Client: The target is a DUF4375 domain-containing protein from Flavobacterium, with this sequence: MEYVLEKIIEAIDAAKPNLPSKEILSTIAFKWNNNELTTWDGGFDLNEKKREKIVHLLAPNFIKKDSNYLEILRFLLSQEIENCCEGEFCTTTLRNCYDYLANYKNLEDVLLLLSANDDTSFDANSALFKDRLFYNGYTNVIKYIKSQKNIDKEIIERFEYYGNYFGYNAE

The starting binder is this nanobody: EVQLVESGGGVVQPGGSLRLSCVASRIILKYSTTAWYRQTPGNQRDWLATIYGEDVQTYADSVKGRFTVSRDNAKNTVYLQMNSLRPEDTALYYCRDSSGSYWGQGTLVTVSS

The predicted pose of the binder on its target:
Amino acid sequence: MEYVLEKIIEAIDAAKPNLPSKEILSTIAFKWNNNELTTWDGGFDLNEKKREKIVHLLAPNFIKKDSNYLEILRFLLSQEIENCCEGEFCTTTLRNCYDYLANYKNLEDVLLLLSANDDTSFDANSALFKDRLFYNGYTNVIKYIKSQKNIDKEIIERFEYYGNYFGYNAE
Amino acid sequence: EVQLVESGGGVVQPGGSLRLSCVASRIILKYSTTAWYRQTPGNQRDWLATIYGEDVQTYADSVKGRFTVSRDNAKNTVYLQMNSLRPEDTALYYCRDSSGSYWGQGTLVTVSS
């Protein structure tokens, strides 16, 4: 079912702090068009524009760090990560969601923030600031990452690399 | 090391079914998204399906209604159930997880008429 933006926003607001229904979420989730609308081998995310508008409309809540909007922000960022990975670019939506989420300063989000940096595109890695990974402090971030059961040591090494690059591990 | 392993591919007749598995050696985070792709020689990868959490899925139109993606977080495993297979579904199938840039080596599906 296709929804107009007003109904999607109403559903988000009614469900907060929880996510709205999967039917609503699916209308703004990553959905790639494999060359349907072009004569060259490019594709695009069918819901990118709708997701961008949702992020714009919800931005005041993200800027004031309203905890009721944290779950939808995590969802929006995760879907835009997929878009930027498949498209091999960096969108304004990615940069905004990354910055909004980092400002909430929740340790559990550092892994999603790392994914936005490292595993989307060269353009995204160049555009996103790494200090956002360490808003809770280098020692706290490293302790948190190392405490995660079955965490890949390569992930730990990436955080340590960025911390060393910015000098955060000096104290 | 390589963190995603696809399995479950094989040879099947048209109309048949296969279930592919994508097993991660690390935790798949509750906020991450896992996607399935396929590729034939000389072509770009085609996106097939994505799952967020356990029940938010999107599908390419070419597979909607025939393929189902699911996720078992306790086993760090994402599945692709493929029904009503057609010869044009013959491809190398890959999974990818948004919490890392890793692609698996793929699992081959051959639908022979």

Where does it sit on the target?

Consultant: The structures and binding outcomes here are computational predictions, not measurements, so experiments might show something different. Residues are numbered sequentially along each chain, without an antibody numbering scheme.

The site combines helices and loops. One helical stretch of the target presents R74, F75, S78, Q79, E82 and E86, which meet binder residues Y31, T33, Y37, Y52 and R96. Beside it, target K22, L25, S26 and the loop from A29 to N34 meet the binder's CDR2 and nearby framework. CDR1 and CDR3 also reach target L111, S115, D119, D152 and E154.

Client: What does T50Q, in the binder's CDR2, do?

Consultant: It is expected to help. The short threonine only grazes target F30. Glutamine lies against that residue and hydrogen-bonds both to its backbone and to target Q79, so its longer reach and amide tip probably let it bridge the loop and the helix.

Elsewhere, binder Y31 gains contact with target L112 but loses a hydrogen bond to target E108, binder S98 gains a hydrogen bond to target E82, and binder Q3 lets go of target D152. This variant becomes the current lead.

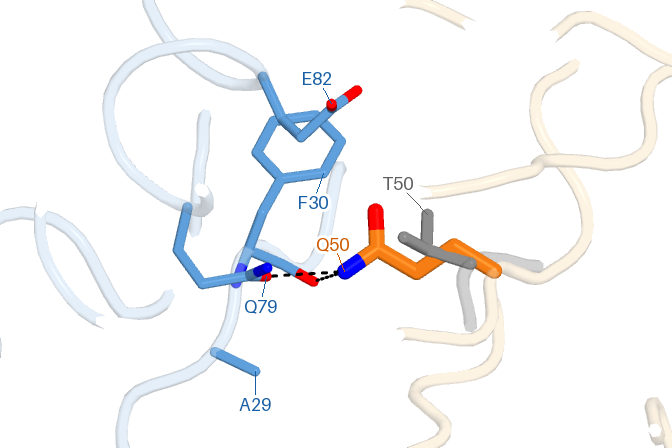
T50Q, with the old side chain in gray, the new one in orange, and target A29, F30, Q79 and E82 in blue. Each close-up shows one of several predicted models, with close polar atoms joined by dashes; some don't hold up in repeat predictions, and the text doesn't count them.

Client: How about V56I, also in CDR2?

Consultant: That is predicted to be neutral. Valine rests against target K22 and L25, and isoleucine keeps both while extending to target F75. The added nonpolar contact brings no clear benefit, so the current lead keeps valine.

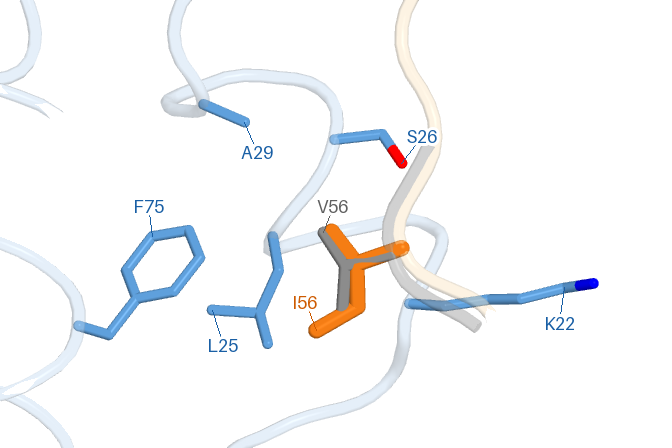
V56I beside target K22, L25, S26, A29 and F75.

Client: And S99K, in CDR3?

Consultant: It ranks about level with the current lead. Serine just brushes target S115 and D119, whereas lysine lies against both and hydrogen-bonds to S115. The cost of restraining a flexible side chain and drawing it out of water may cancel that gain. The substitution is not kept.

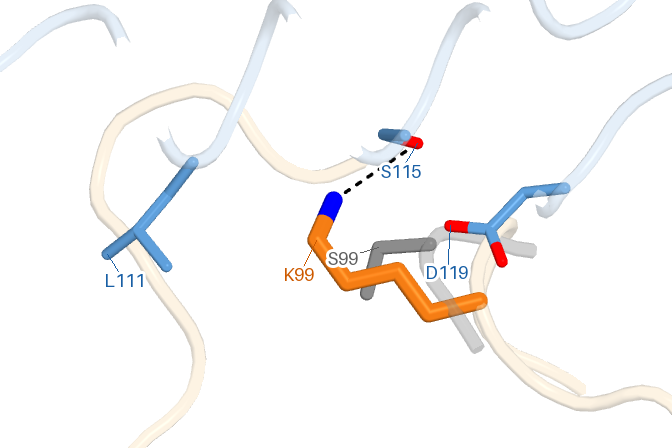
S99K with target L111, S115 and D119.

Client: What happens with V56F?

Consultant: The modelled interface neither improves nor deteriorates. The ring retains valine's contacts with target K22 and L25 and adds S26, A29 and F75. Binder Y31 switches from target L112 to E108, and the backbone of binder D55 gains a hydrogen bond to target K22. Meanwhile, binder Q50 and T58 lose their packing against target F30 and A29, respectively. The extra bulk seems to trade one set of contacts for another, and valine stays.

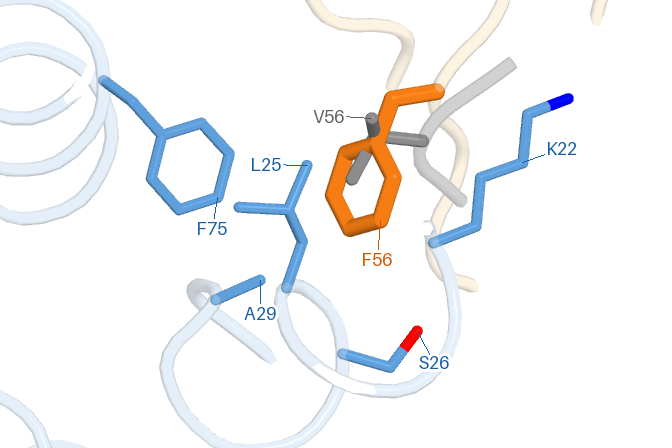
V56F among target K22, L25, S26, A29 and F75.

Client: What about Y52L in CDR2 together with S98K in CDR3?

Consultant: This variant is expected to be a much weaker binder. In the current lead, binder Y52 sits against target F75 and S78, and binder S98 hydrogen-bonds to target E82. The variant cannot be placed reliably on the target, so its new contacts are unknown.

Leucine lacks tyrosine's broad, flat ring, and lysine may be too long for serine's spot despite a charge that complements the glutamate. Either or both could be responsible, and neither is carried forward.

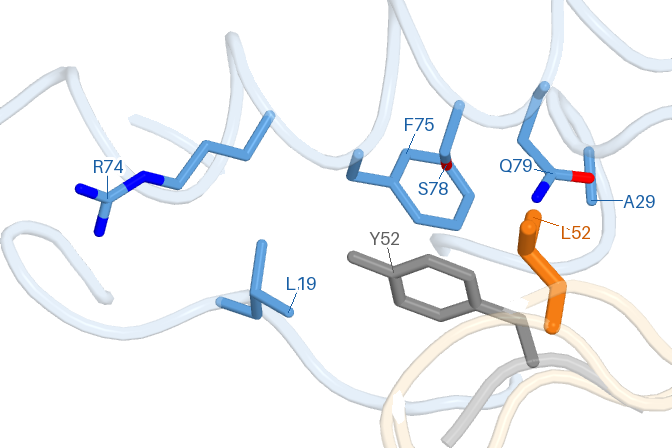
Y52L, with the variant laid onto the earlier design's pose, near target L19, A29, R74, F75, S78 and Q79.

Client: How does Y52P fare as a single substitution?

Consultant: It ranks far worse, with no dependable binding arrangement. Proline removes the aromatic ring that covers target F75 and S78, and it also restricts the backbone, which could reshape CDR2. Position 52 is therefore sensitive on its own, though lost packing and altered loop shape cannot be told apart here. The current lead is unchanged.

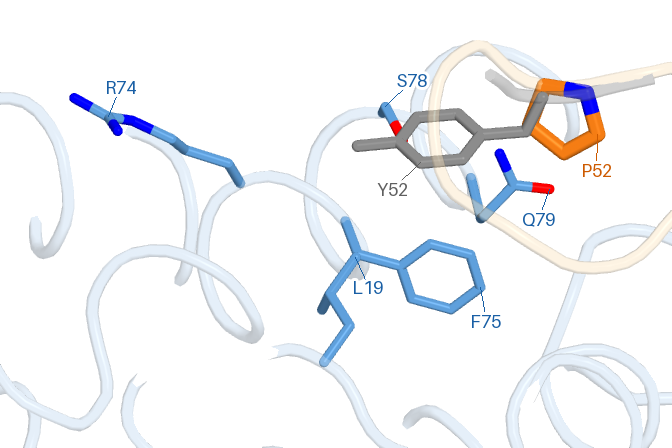
Y52P, with the variant superimposed on the earlier design's pose, near target L19, R74, F75, S78 and Q79.

Client: What is the prediction for T33H, in CDR1?

Consultant: The modelled interface deteriorates sharply. Threonine hydrogen-bonds to target Q79 and rests against target E82, while the histidine variant has no trustworthy placement. A plausible reading is that this position lies too close to the helix to accommodate a ring, even one that can form hydrogen bonds. Threonine is retained.

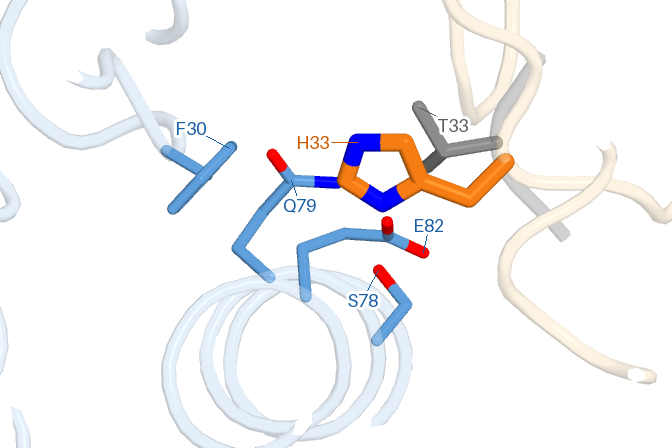
T33H, with the variant laid onto the earlier design's pose, beside target F30, S78, Q79 and E82.

Client: And T58L, in CDR2?

Consultant: It is predicted to be strongly deleterious. Threonine nestles against target A29, F30 and K31 and hydrogen-bonds to the F30 backbone. Leucine is larger and has no hydroxyl, so it may fit this loop poorly in both shape and polarity. That is an inference, since the model cannot settle how the variant docks. The substitution is dropped.

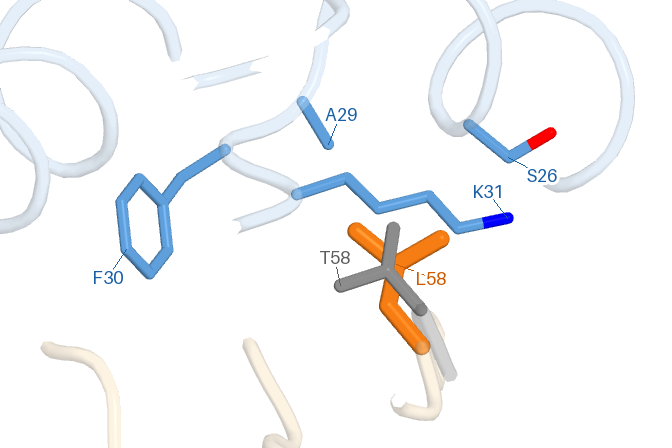
T58L with target S26, A29, F30 and K31.

Client: What comes of pairing S98P and Y102M, both in CDR3?

Consultant: Together they are expected to hurt a great deal, and no reliable complex emerges. Proline removes the serine hydroxyl and backbone NH, leaving position 98 no donor for its hydrogen bond to target E82. Binder Y102 touches target E154 in the starting design but has no consistent partner in the current lead.

That makes S98P the more obvious suspect, but the tyrosine could support the binder's own loop, and the pair does not separate these effects. Both are left behind.

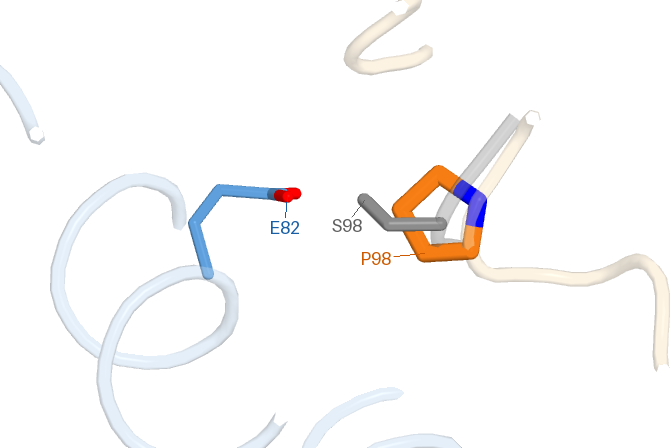
S98P, with the variant superimposed on the earlier design's pose, next to target E82.

Client: What does G100R do in the same loop?

Consultant: This variant is expected to be a stronger binder. Glycine makes only glancing contact with target D119, and arginine has no stable partner on the target, so the contacts do not explain the gain. A positive charge might suit the acidic surface formed by target E82, E86 and D119, or replacing glycine might steady the loop. The current lead now carries T50Q and G100R.

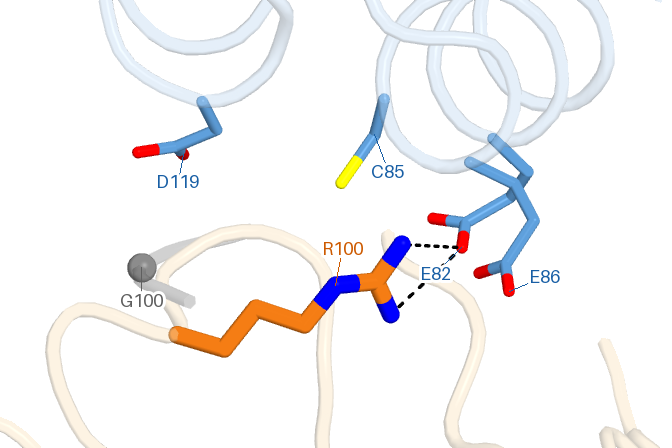
G100R with target E82, C85, E86 and D119.

Client: How about S99N, next door?

Consultant: No real change is predicted. Serine skims target D119, and asparagine skims both D119 and S115 without engaging either firmly. The current lead keeps serine.

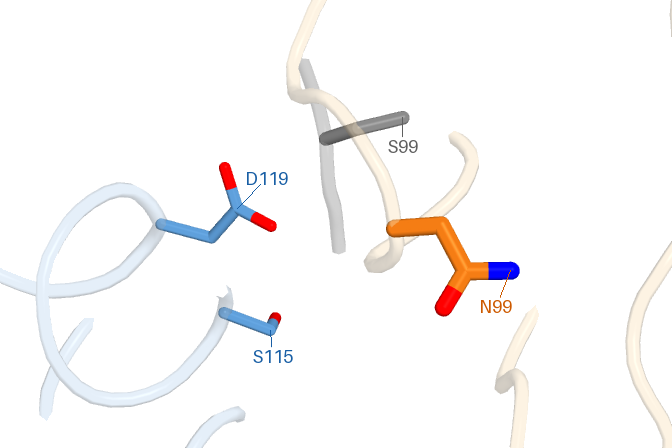
S99N near target S115 and D119.

Client: What about L29R in CDR1 combined with Y52W in CDR2?

Consultant: The modelled interface improves. Tryptophan keeps tyrosine's packing against target F75, reaches target L19 and forms a hydrogen bond to target S78. At binder position 29, leucine's packing against target L111 gives way to arginine's faint contacts with target L111, S115 and D119.

Binder Y31 also gains a hydrogen bond to target E71, binder T33 loses its bond to target Q79, and binder E1 comes near the similarly charged target E154. The larger ring plausibly suits the nonpolar patch, but neither substitution appears alone, so the credit belongs to the pair. Both join the current lead.

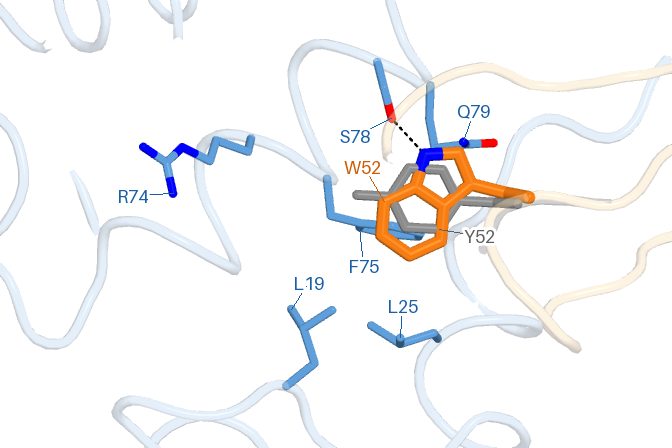
Y52W among target L19, L25, R74, F75, S78 and Q79.

Client: And R26L in CDR1 with Q57E in CDR2?

Consultant: The combination is predicted to be neutral. Leucine preserves arginine's contact with target D152 but gives up a hydrogen bond to the backbone of target N150. Binder position 57 bonds to target S26 through its own backbone, which glutamate does just as glutamine does. A salt bridge also appears between binder R96 and target E86. With no net gain, neither substitution is adopted.

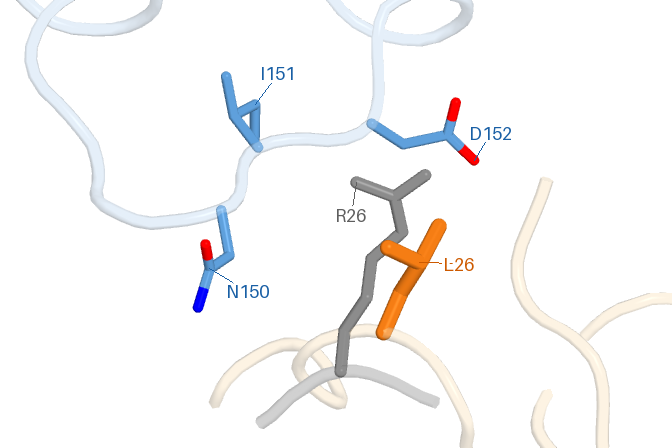
R26L beside target N150, I151 and D152.

Client: How does S99G, in CDR3, compare?

Consultant: It ranks about the same as the current lead. Serine's light touch on target D119 becomes equally light contact with target E82, C85 and D119, and binder R96 again forms a salt bridge with target E86. Since lysine, asparagine and glycine all make little difference, this side chain probably contributes little. Serine remains.

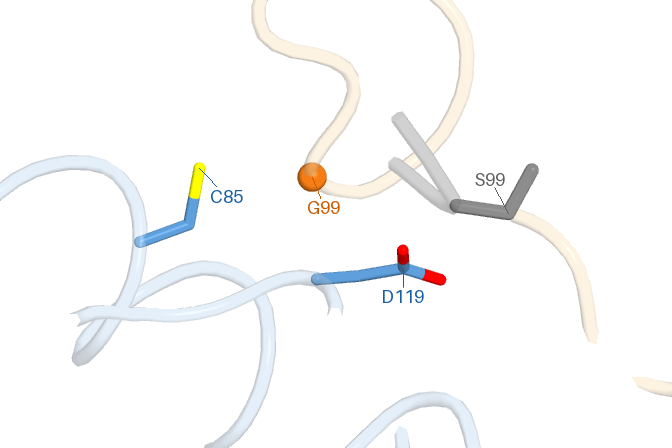
S99G, with the old binder laid onto the new pose, near target C85 and D119.

Client: What about T58E, in CDR2?

Consultant: It is expected to hurt severely, and it is not kept. Threonine fits against target A29, F30 and K31 and bonds to the F30 backbone, whereas the variant has no credible docked structure. Glutamate might look like a partner for target K31, but it fares as leucine does. Since a charged and a nonpolar replacement both rank far worse, threonine's compact shape and hydroxyl are probably what matter.

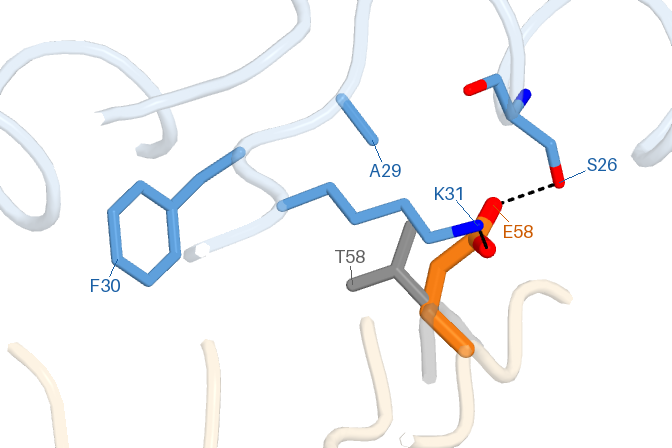
T58E with target S26, A29, F30 and K31.

Client: Which design is best overall?

Consultant: The one carrying L29R, T50Q, Y52W and G100R. It ranks far better than the starting design, and its interface is predicted with confidence. Its sequence is: EVQLVESGGGVVQPGGSLRLSCVASRIIRKYSTTAWYRQTPGNQRDWLAQIWGEDVQTYADSVKGRFTVSRDNAKNTVYLQMNSLRPEDTALYYCRDSSRSYWGQGTLVTVSS

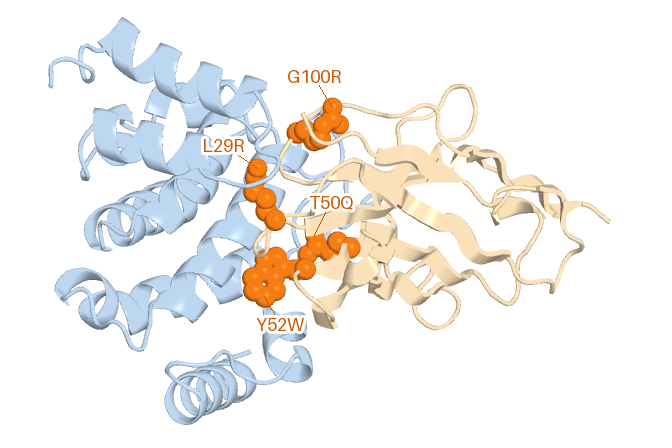
The whole final complex, with the target in pale blue, the binder in pale orange and the side chains that differ from the start as orange spheres.

Client: So what does this target want from a binder?

Consultant: The predictions favor a binder that holds both the target's F30 loop and the helical face around F75 to E86. Glutamine at binder position 50 links the two. They also favor an aromatic ring at 52 against target F75, with tryptophan ranking best in the company of R29, and arginine over glycine at 100, for reasons that remain unclear.

Small hydroxyl-bearing side chains appear to suit the close approaches: binder T58 at the loop, and T33 and, less certainly, S98 at target E82. Around them, binder Y31 meets target E71, R74 and L112, binder Y37 bonds to target E86, binder W47 covers target F30 to W32, and binder D61 pairs with target K31. These help carry the modelled interface, though no variant tests them.

The predictions argue against histidine at 33, proline at 52, and leucine or glutamate at 58, as well as the pairs Y52L with S98K and S98P with Y102M. Binder positions 56 and 99 tolerate the substitutions seen here, but extra contacts there bring no predicted gain, so valine and serine are enough.